Edits to an antibody Fv modelled against a GCN5 N-acetyltransferase

The target was N-acetyltransferase GCN5 from Salinisphaera hydrothermalis: MPGDQTVSITRVPAAERALIHDLYPTYIEAMSAFVSVPTTADGALRFDPAWQEPHHHPYAIRCGQHLAGFALLRPAAADTGIHDMGQFFVRPEYRRAGVGERAARLCLAAHPGHWQIRVLLNNQPALSFWEHVIAAATGGTYTATQEFDEDLRMQFFRFAC

The starting Fv, numbered sequentially along each chain, was: VH: DVHLQESGPGLVKPSQSLSLTCYVTGYPIKRIFDATWIRQFPGNKLEWMGYILDSGRTNYNPSLKNRISITRDTSKNQFFLKLNSVTAEDTASYYCAAELNDKKNPVEYWGQGTTLTVSS VL: QIVLTQSPAIMSASPGEKVTLTCSASSTSRRSYLYWYQQKPGSSPKLWIYSAKDRESGVPARFSGSGSGTSYSLTISSLEAEDGASYFCHQFHNKVRTFGGGTKLEIK

Structure prediction before any mutation:
């Protein structure tokens, strides 16, 4: 798998949502190390608000022509204008050569303004990744607080870019 | 060795305020993810009262919202509960509990509890 | 506000028996974020089961949690004398925590 190819994000239309749905089992396997997640038959349908609700932006992440993952951006709360990274996933075989970082930067650049990114406190790799990405994107100007998201213990990064 | 210990007056008269202190040793409270007060009534019913996060942000049980305050003092390594306008129905054992913010998995630490009686 | 209803309030059973404690939530569709606490007389409650089914560290394998939506249970596959305690279900939803009324399990 080439690590030097161009990383891109492309909006996935509703007619092509199967592209993201097909990655759901791999995403859930990765998340199961940190949180108890549903394994029901309607599992991938949990992503469908990305095509049904306003101000959601479902992206495919590609490395060259290859599907490397997805980013399902959403609003942090209704009518706030604050962006939330939602679900961000890079397939294991593409987790090198900065593919995740380049994809994350493309998402931030596509949606300027105020941001919130929520990360499970027990997910140390994700905490390190997002702190690095956010620090680079903001010149170190961000806040990081620990808050409940439902019963999940999260780090909330908040910044503008 | 994280240890929590509740301390308070034991007895409070109706209409007054109760004030409890949670003494924390073995860990700086500025690194606690959340600090929580729970009470247990005669008859064993448990009631969550509220929490304070490491950011200082609080959230309270709606049934207590207008009379509860949870605060902390990081220099003393203590957090506090104040409950105003108490009645006999506030008689309970009061517990403080904490969740550390740098744990891989959630681990709760609880104090031993302290009994508070509201009586004239 | 979620109401958690536990039944029975008091249960008595002998070592070796299988026991099942139940917890009903008033809300019909929520994540399986139900917790179980064990409390022995004279001690503070201890987290026992989280995420409806996952045992906390040190909890014996004879304990299992199950359920989703509005109906949850805690099962002890083969009761031991040390299991005598009060058991509370607990749910954390929309930043509010609630506890069930508890089930006191007495060992015969």
């Amino acid at each position: 798998m080439p690590g030097d190819q161009t990383v891109s994000i492309t909006r996935v239309p509703a007619a092509e949502r199967a592209l993201i749905h097909d990655l759901y089992p791999t995403y859930i396997e990765a998340m199961s190390a940190f949180v108890s997640v549903p394994t029901t038959a309607d599992g991938a349908l949990r992503f469908d608000p990305a095509w049904q609700e306003p101000h959601h932006h479902p992206y495919a992440i590609r490395c060259g022509q290859h599907l490397a993952g997805f980013a399902l951006l959403r609003p942090a709360a209704a009518d706030t204008g604050i962006h939330d990274m939602g679900q961000f996933f890079v397939r294991p075989e593409y987790r090198r050569a900065g593919v995740g970082e380049r994809a994350a930067r493309l998402c931030l650049a596509a949606h300027p303004g105020h941001w919130q990114i929520r990360v499970l406190l027990n997910n140390q790799p994700a905490l390190s990744f997002w702190e690095h990405v956010i620090a680079a994107a903001t010149g170190g100007t961000y806040t990081a607080t620990q808050e409940f998201d439902e019963d999940l213990r999260m780090q909330f990064f908040r910044f503008a870019c | 060795d994280v240890h929590l210990q509740e301390s308070g007056p034991g007895l409070v008269k109706p209409s007054q305020s109760l004030s409890l202190t949670c003494y924390v040793t073995g860990y700086p409270i500025k690194r606690i993810f959340d600090a929580t007060w729970i009470r247990q009534f005669p008859g064993n019913k448990l009631e969550w009262m509220g929490y304070i996060l490491d950011s200082g942000r609080t959230n309270y049980n709606p049934s207590l919202k207008n009379r509860i305050s949870i605060t902390r003092d990081t220099s003393k390594n203590q957090f506090f509960l104040k409950l105003n306008s108490v009645t006999a129905e506030d008689t309970a054992s009061y517990y403080c509990a904490a969740e550390l913010n740098d744990k891989k998995n959630p681990v709760e630490y609880w104090g031993q509890g302290t009994t508070l009686t509201v009586s004239s | 506000q979620i109401v958690l209803t536990q039944s029975p309030a008091i249960m008595s059973a002998s070592p070796g028996e299988k026991v099942t404690l139940t917890c009903s939530a008033s809300s019909t569709s929520r994540r399986s974020y139900l917790y179980w606490y064990q409390q022995k007389p004279g001690s503070s409650p201890k987290l026992w089961i989280y995420s409806a089914k996952d045992r906390e560290s040190g909890v014996p394998a004879r304990f299992s949690g199950s359920g989703s939506g509005t109906s949850y249970s805690l099962t002890i596959s083969s009761l031991e004398a040390e299991d005598g305690a009060s058991y509370f279900c607990h749910q954390f939803h929309n930043k509010v925590r609630t506890f069930g009324g508890g089930t006191k399990l007495e060992i015969k």

All structures and statements about binding come from computational predictions of the interface, not from measurement.

Heavy F33L + heavy D34E + light F92W ranked lower than the starting Fv, which remained the template. Heavy Phe33 in CDR-H1 had packed against target Leu121, Gln146, Glu147, Phe148 and Arg153, while heavy Asp34 and light Phe92 also met Phe148. The variant could not be placed reliably, perhaps because three neighbours of one target ring changed size together.

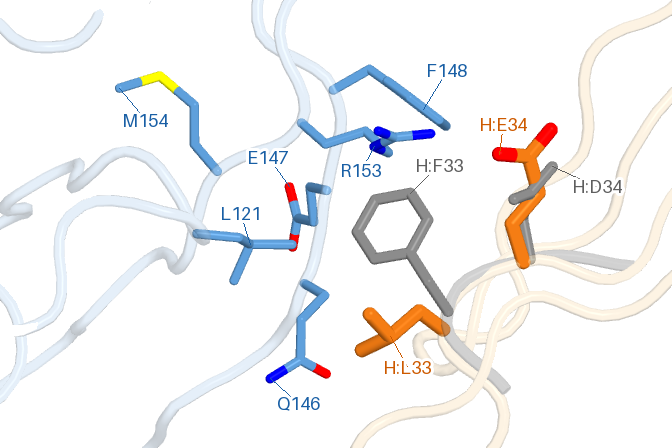
Heavy F33L + heavy D34E near target Leu121, Phe148 and Arg153, with old side chains gray, new ones orange and target residues blue. Each close-up shows one of several predicted models, with close polar atoms joined by dashes; the text goes by what most predictions agree on, which may be fewer bonds.

Heavy D54Y + light Y33L was predicted to destabilize the complex. Heavy Asp54 in CDR-H2 had rested on target Gln146, and light Tyr33 in CDR-L1 on target Asp151. No dependable binding mode emerged, so the cause remained unclear.

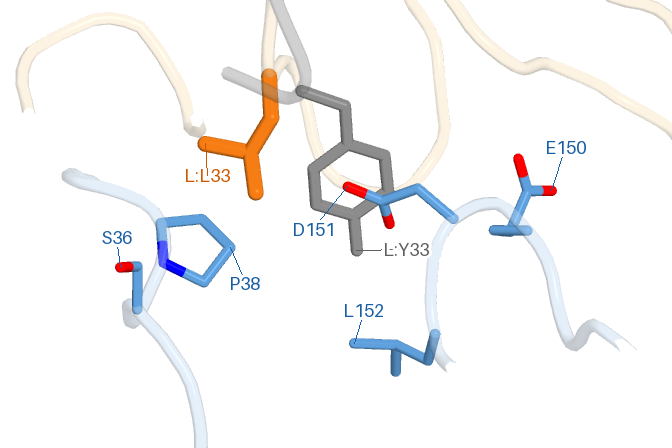
Light Y33L near target Ser36, Asp151 and Leu152.

Heavy D54Q + heavy D102N gave a large predicted gain and became the template. Heavy Gln54 kept the packing on target Gln146 and added a hydrogen bond to its backbone, which an amide can donate to but a carboxylate cannot. Heavy Ser55 formed a backbone-to-backbone hydrogen bond with the same residue, while heavy Asp34 lost its contact with target Phe148. Heavy Asn102 grazed target Leu121 and Asn122, where the aspartate had made no lasting contact. Closer pairing with the target strand plausibly helped, as might shedding two negative charges near an acidic patch.

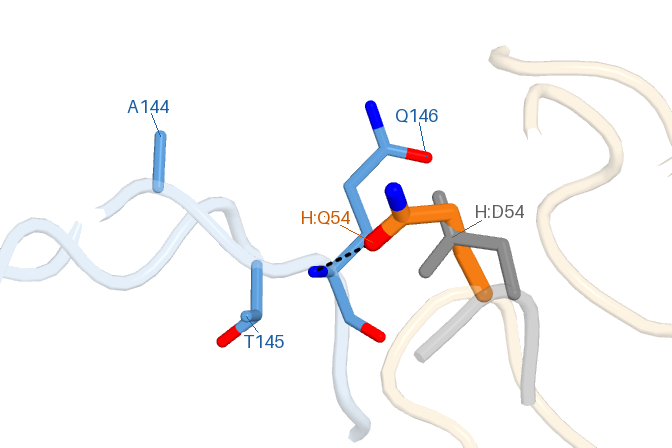
Heavy D54Q beside target Ala144, Thr145 and Gln146.

For heavy E99L + heavy N101Y, both in CDR-H3, the predicted effect was strongly negative. Heavy Glu99 had formed a salt bridge with target Arg153, whereas heavy Asn101 had only brushed Gln146. The model found no reliable placement. Leucine cannot pair with arginine's charge, making the lost bridge a likely cause, although the tyrosine may have contributed.

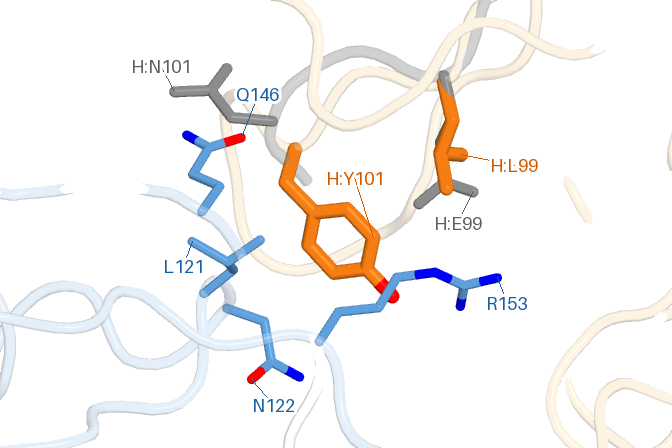
Heavy E99L + heavy N101Y near target Leu121, Gln146 and Arg153.

Light R31Y + light R97F ranked level with the template and was not kept. Light Tyr31 retained the arginine's contact with target Leu152 and reached Val35. In CDR-L3, light Phe97 packed on target Phe148 and removed a positive charge from beside Arg153. Light Lys95 gained a backbone hydrogen bond to target Asp151, but light Tyr33 lost its packing there, so the changes may have cancelled.

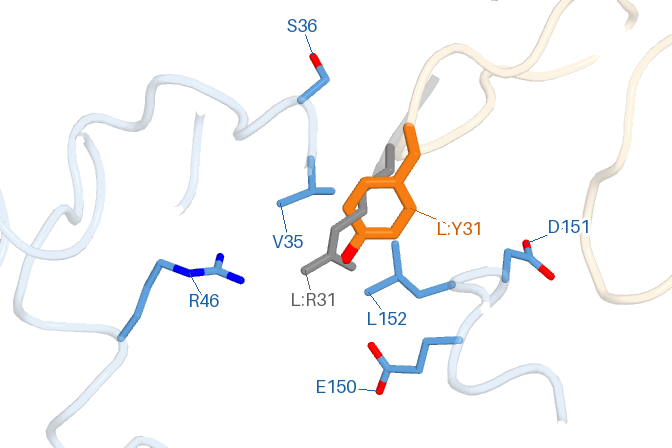
Light R31Y near target Val35, Arg46 and Leu152.

Heavy Y51H + light F92E ranked far worse, and its position on the target was uncertain. Both original rings had packed on target Phe148, with light Phe92 also against Asp151. Glutamate would put a charge beside that hydrophobic ring and near a like-charged aspartate, while histidine would offer less nonpolar surface.

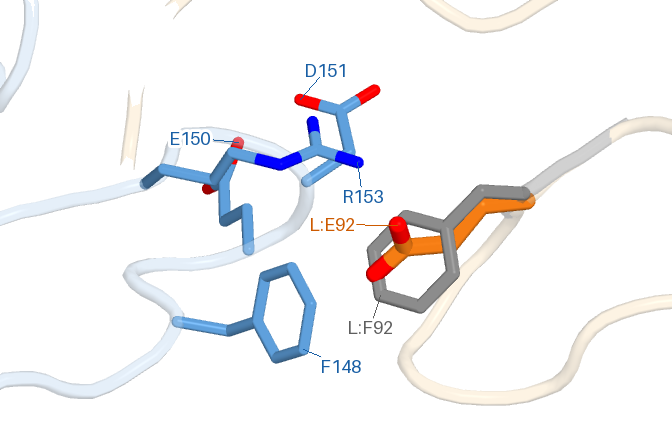
Light F92E, overlaid on the template's pose, near target Phe148, Glu150 and Asp151.

A large predicted loss followed heavy Y51T + heavy S55D, which yielded no convincing complex. Threonine probably could not reach target Phe148 as heavy Tyr51 had. Heavy Ser55 had packed on target Thr145 and hydrogen-bonded to Gln146 and Glu147, and an aspartate there would be expected to repel the glutamate.

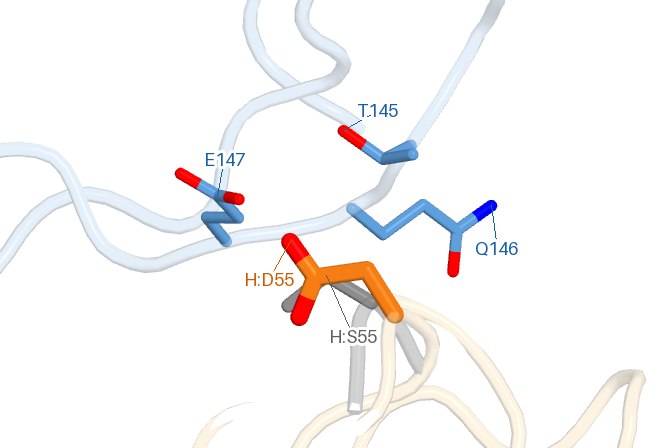
Heavy S55D, overlaid on the template's pose, beside target Thr145, Gln146 and Glu147.

Heavy F33D + light Y33P + light Y35M was predicted to destabilize the complex greatly. The edits replaced the heavy ring that contacted five target residues, light Tyr33 on target Asp151 and Leu152, and light Tyr35, which hydrogen-bonded to target Arg153. With three aromatics gone and no trustworthy structure, no single edit could be blamed.

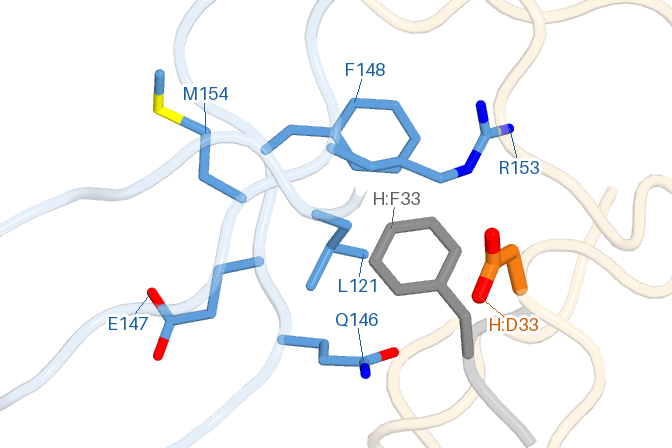
Heavy F33D near target Leu121, Glu147, Phe148 and Arg153.

Heavy R31Y + heavy F33L + light S29T ranked much lower and could not be positioned with confidence. Heavy Arg31 had only skimmed target Gln146, and light Ser29 had made no consistent contact. Suspicion therefore fell on losing heavy Phe33, whose broad, flat ring leucine might not replace.

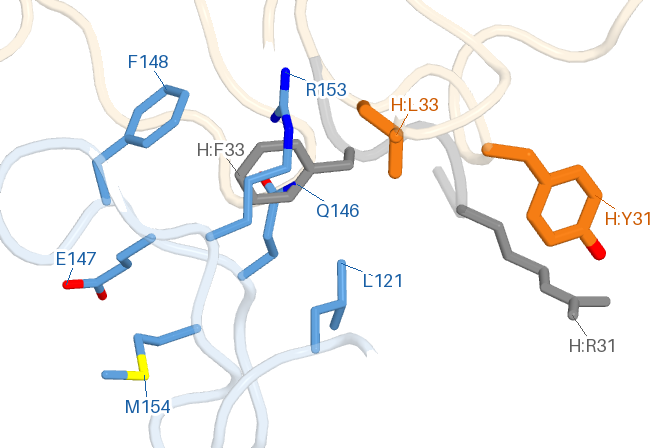
Heavy R31Y + heavy F33L near target Leu121, Gln146 and Phe148.

The predicted effect of light R31N + light F92L was markedly negative. Light Asn31 lost the contact with target Leu152, and light Leu92 left Phe148 and Asp151, merely grazing Gln146 and Arg153. The Fv shifted: heavy Asn102 gained a hydrogen bond to the backbone of target Arg153, but heavy Gln54 lost its bond to Gln146, and heavy Phe33 and Leu53 came off Glu147. Shrinking two light-chain contacts together may have loosened the whole interface.

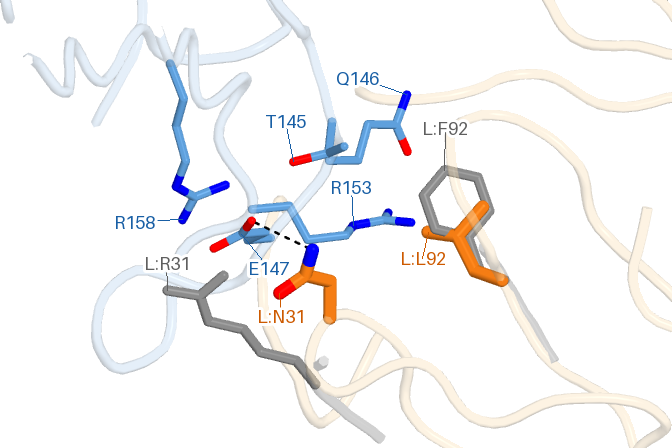
Light R31N + light F92L, with the template overlaid on the variant's pose, and target Gln146, Glu147 and Arg153.

Light Y33K + light R97F ranked worse. Light Lys33 stayed against target Asp151 without forming a salt bridge and gave up the tyrosine's packing on Leu152. Light Phe97 made only marginal contact with target Phe148. Removing the like charge near target Arg153 apparently did not make up for the lost ring.

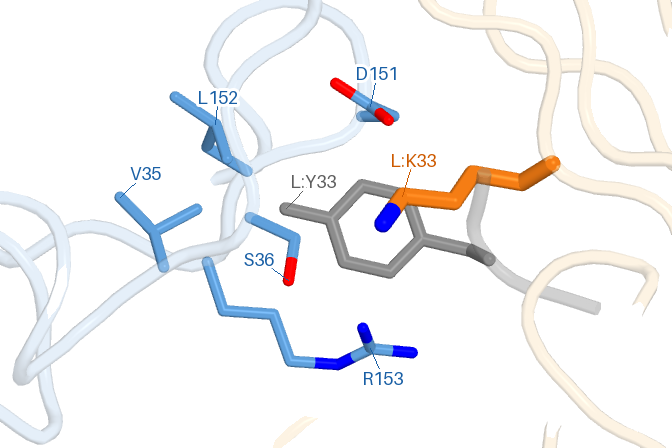
Light Y33K near target Asp151, Leu152 and Arg153.

Heavy R57S + light R31Y was predicted to stabilize the complex and became the template. Heavy Ser57 in CDR-H2 replaced a salt bridge to target Glu147 with a hydrogen bond, and heavy Ser55 came off Thr145. Light Tyr31 packed on target Val35 and Val37 as well as Leu152, a hydrophobic group well suited to a ring. Since R31Y had brought no net change alongside R97F, the benefit could have come from either edit or their combination.

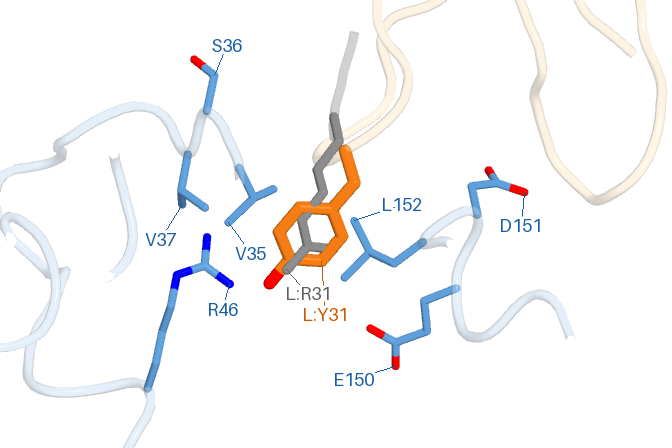
Light R31Y near target Val35, Val37 and Leu152.

Heavy N101W + light Y35W + light F92L ranked higher and was carried forward. Heavy Trp101 added target Asn122 to the asparagine's contacts in this template, Leu121 and Arg153. Light Trp35 packed on Arg153 instead of hydrogen-bonding to it, so two indoles, which generally suit arginine's flat cationic group, now met that residue. Light Leu92 this time held target Phe148 and Asp151, suggesting that its fit depended on the accompanying edits. Heavy Gln54 also gained packing on target Thr145, and light Lys95 on Phe148.

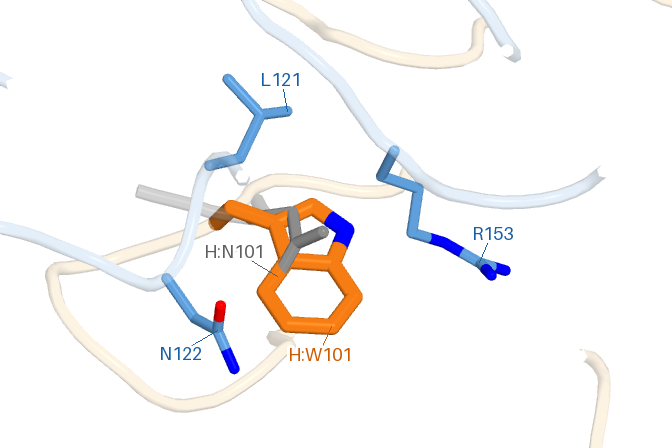
Heavy N101W near target Leu121, Asn122 and Arg153.

Heavy K103R + light Y33L brought a predicted loss. Heavy Arg103 in CDR-H3 packed on the target's helical Gln124, as the lysine had. Light Tyr33 now lay against target Ser36, which leucine scarcely reached. Heavy Ser55 also lost a hydrogen bond to the backbone of target Gln146, and light Lys95 left Phe148, suggesting a disturbance beyond the edited sites.

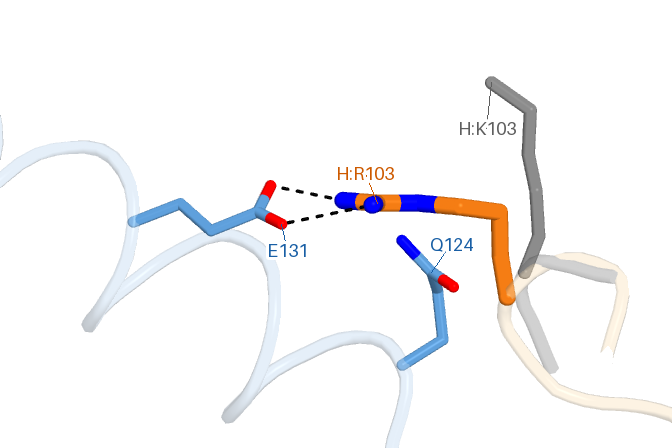
Heavy K103R, with the template overlaid on the variant's pose, near target Gln124 and Glu131.

Heavy Y51F + heavy S55A ranked lower. Heavy Phe51 still packed on target Phe148, but heavy Ala55 lost the serine's hydrogen bonds to Gln146 and Glu147. Heavy Leu53 and Ser57 also let go of target Glu147, and light Lys95 of Phe148. The serine hydroxyl probably helped hold CDR-H2 on the strand, though the tyrosine hydroxyl was removed too.

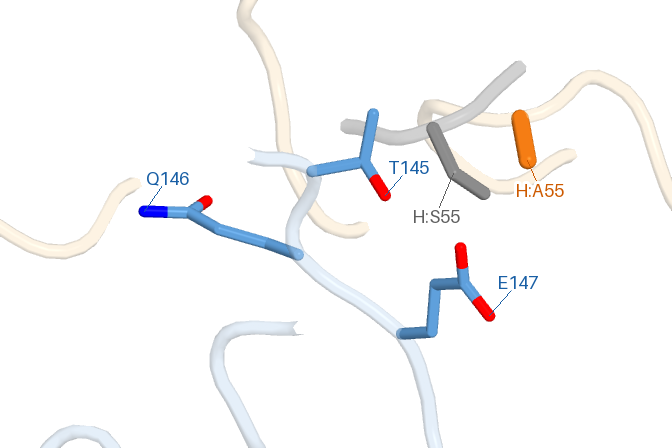
Heavy S55A beside target Thr145, Gln146 and Glu147.

The best design carried heavy D54Q + R57S + N101W + D102N and light R31Y + Y35W + F92L. It ranked far above the starting Fv, with a confidently predicted interface: VH: DVHLQESGPGLVKPSQSLSLTCYVTGYPIKRIFDATWIRQFPGNKLEWMGYILQSGSTNYNPSLKNRISITRDTSKNQFFLKLNSVTAEDTASYYCAAELWNKKNPVEYWGQGTTLTVSS VL: QIVLTQSPAIMSASPGEKVTLTCSASSTSRYSYLWWYQQKPGSSPKLWIYSAKDRESGVPARFSGSGSGTSYSLTISSLEAEDGASYFCHQLHNKVRTFGGGTKLEIK

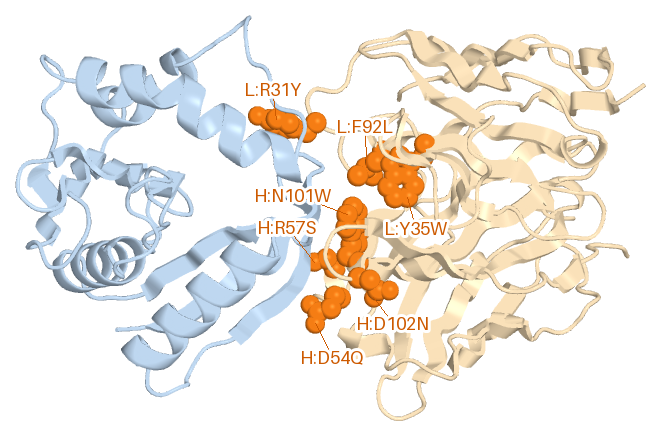
The final complex, with the target pale blue, the binder pale orange and side chains that differ from the start as orange spheres.

Overall, the predictions favored hydrophobic cover for target Phe148, from aromatic heavy Phe33 and Tyr51 together with heavy Leu53 and light Leu92. Along target Thr145 to Glu147, they favored neutral hydrogen-bonding residues: heavy Gln54, Ser55 and Ser57. Target Arg153 was best served by acidic heavy Glu99 with heavy Trp101 and light Trp35. The target loops suited light Tyr33 on Ser36 and light Tyr31, which in the best design packed on Val35, Val37, Glu150 and Leu152 and hydrogen-bonded to Arg46. The predictions disfavored replacing heavy Phe33, Tyr51, Ser55, Glu99 or light Tyr33, and especially introducing acids near target Glu147, Phe148 or Asp151. Because every design combined edits, these preferences for individual positions remained inferences.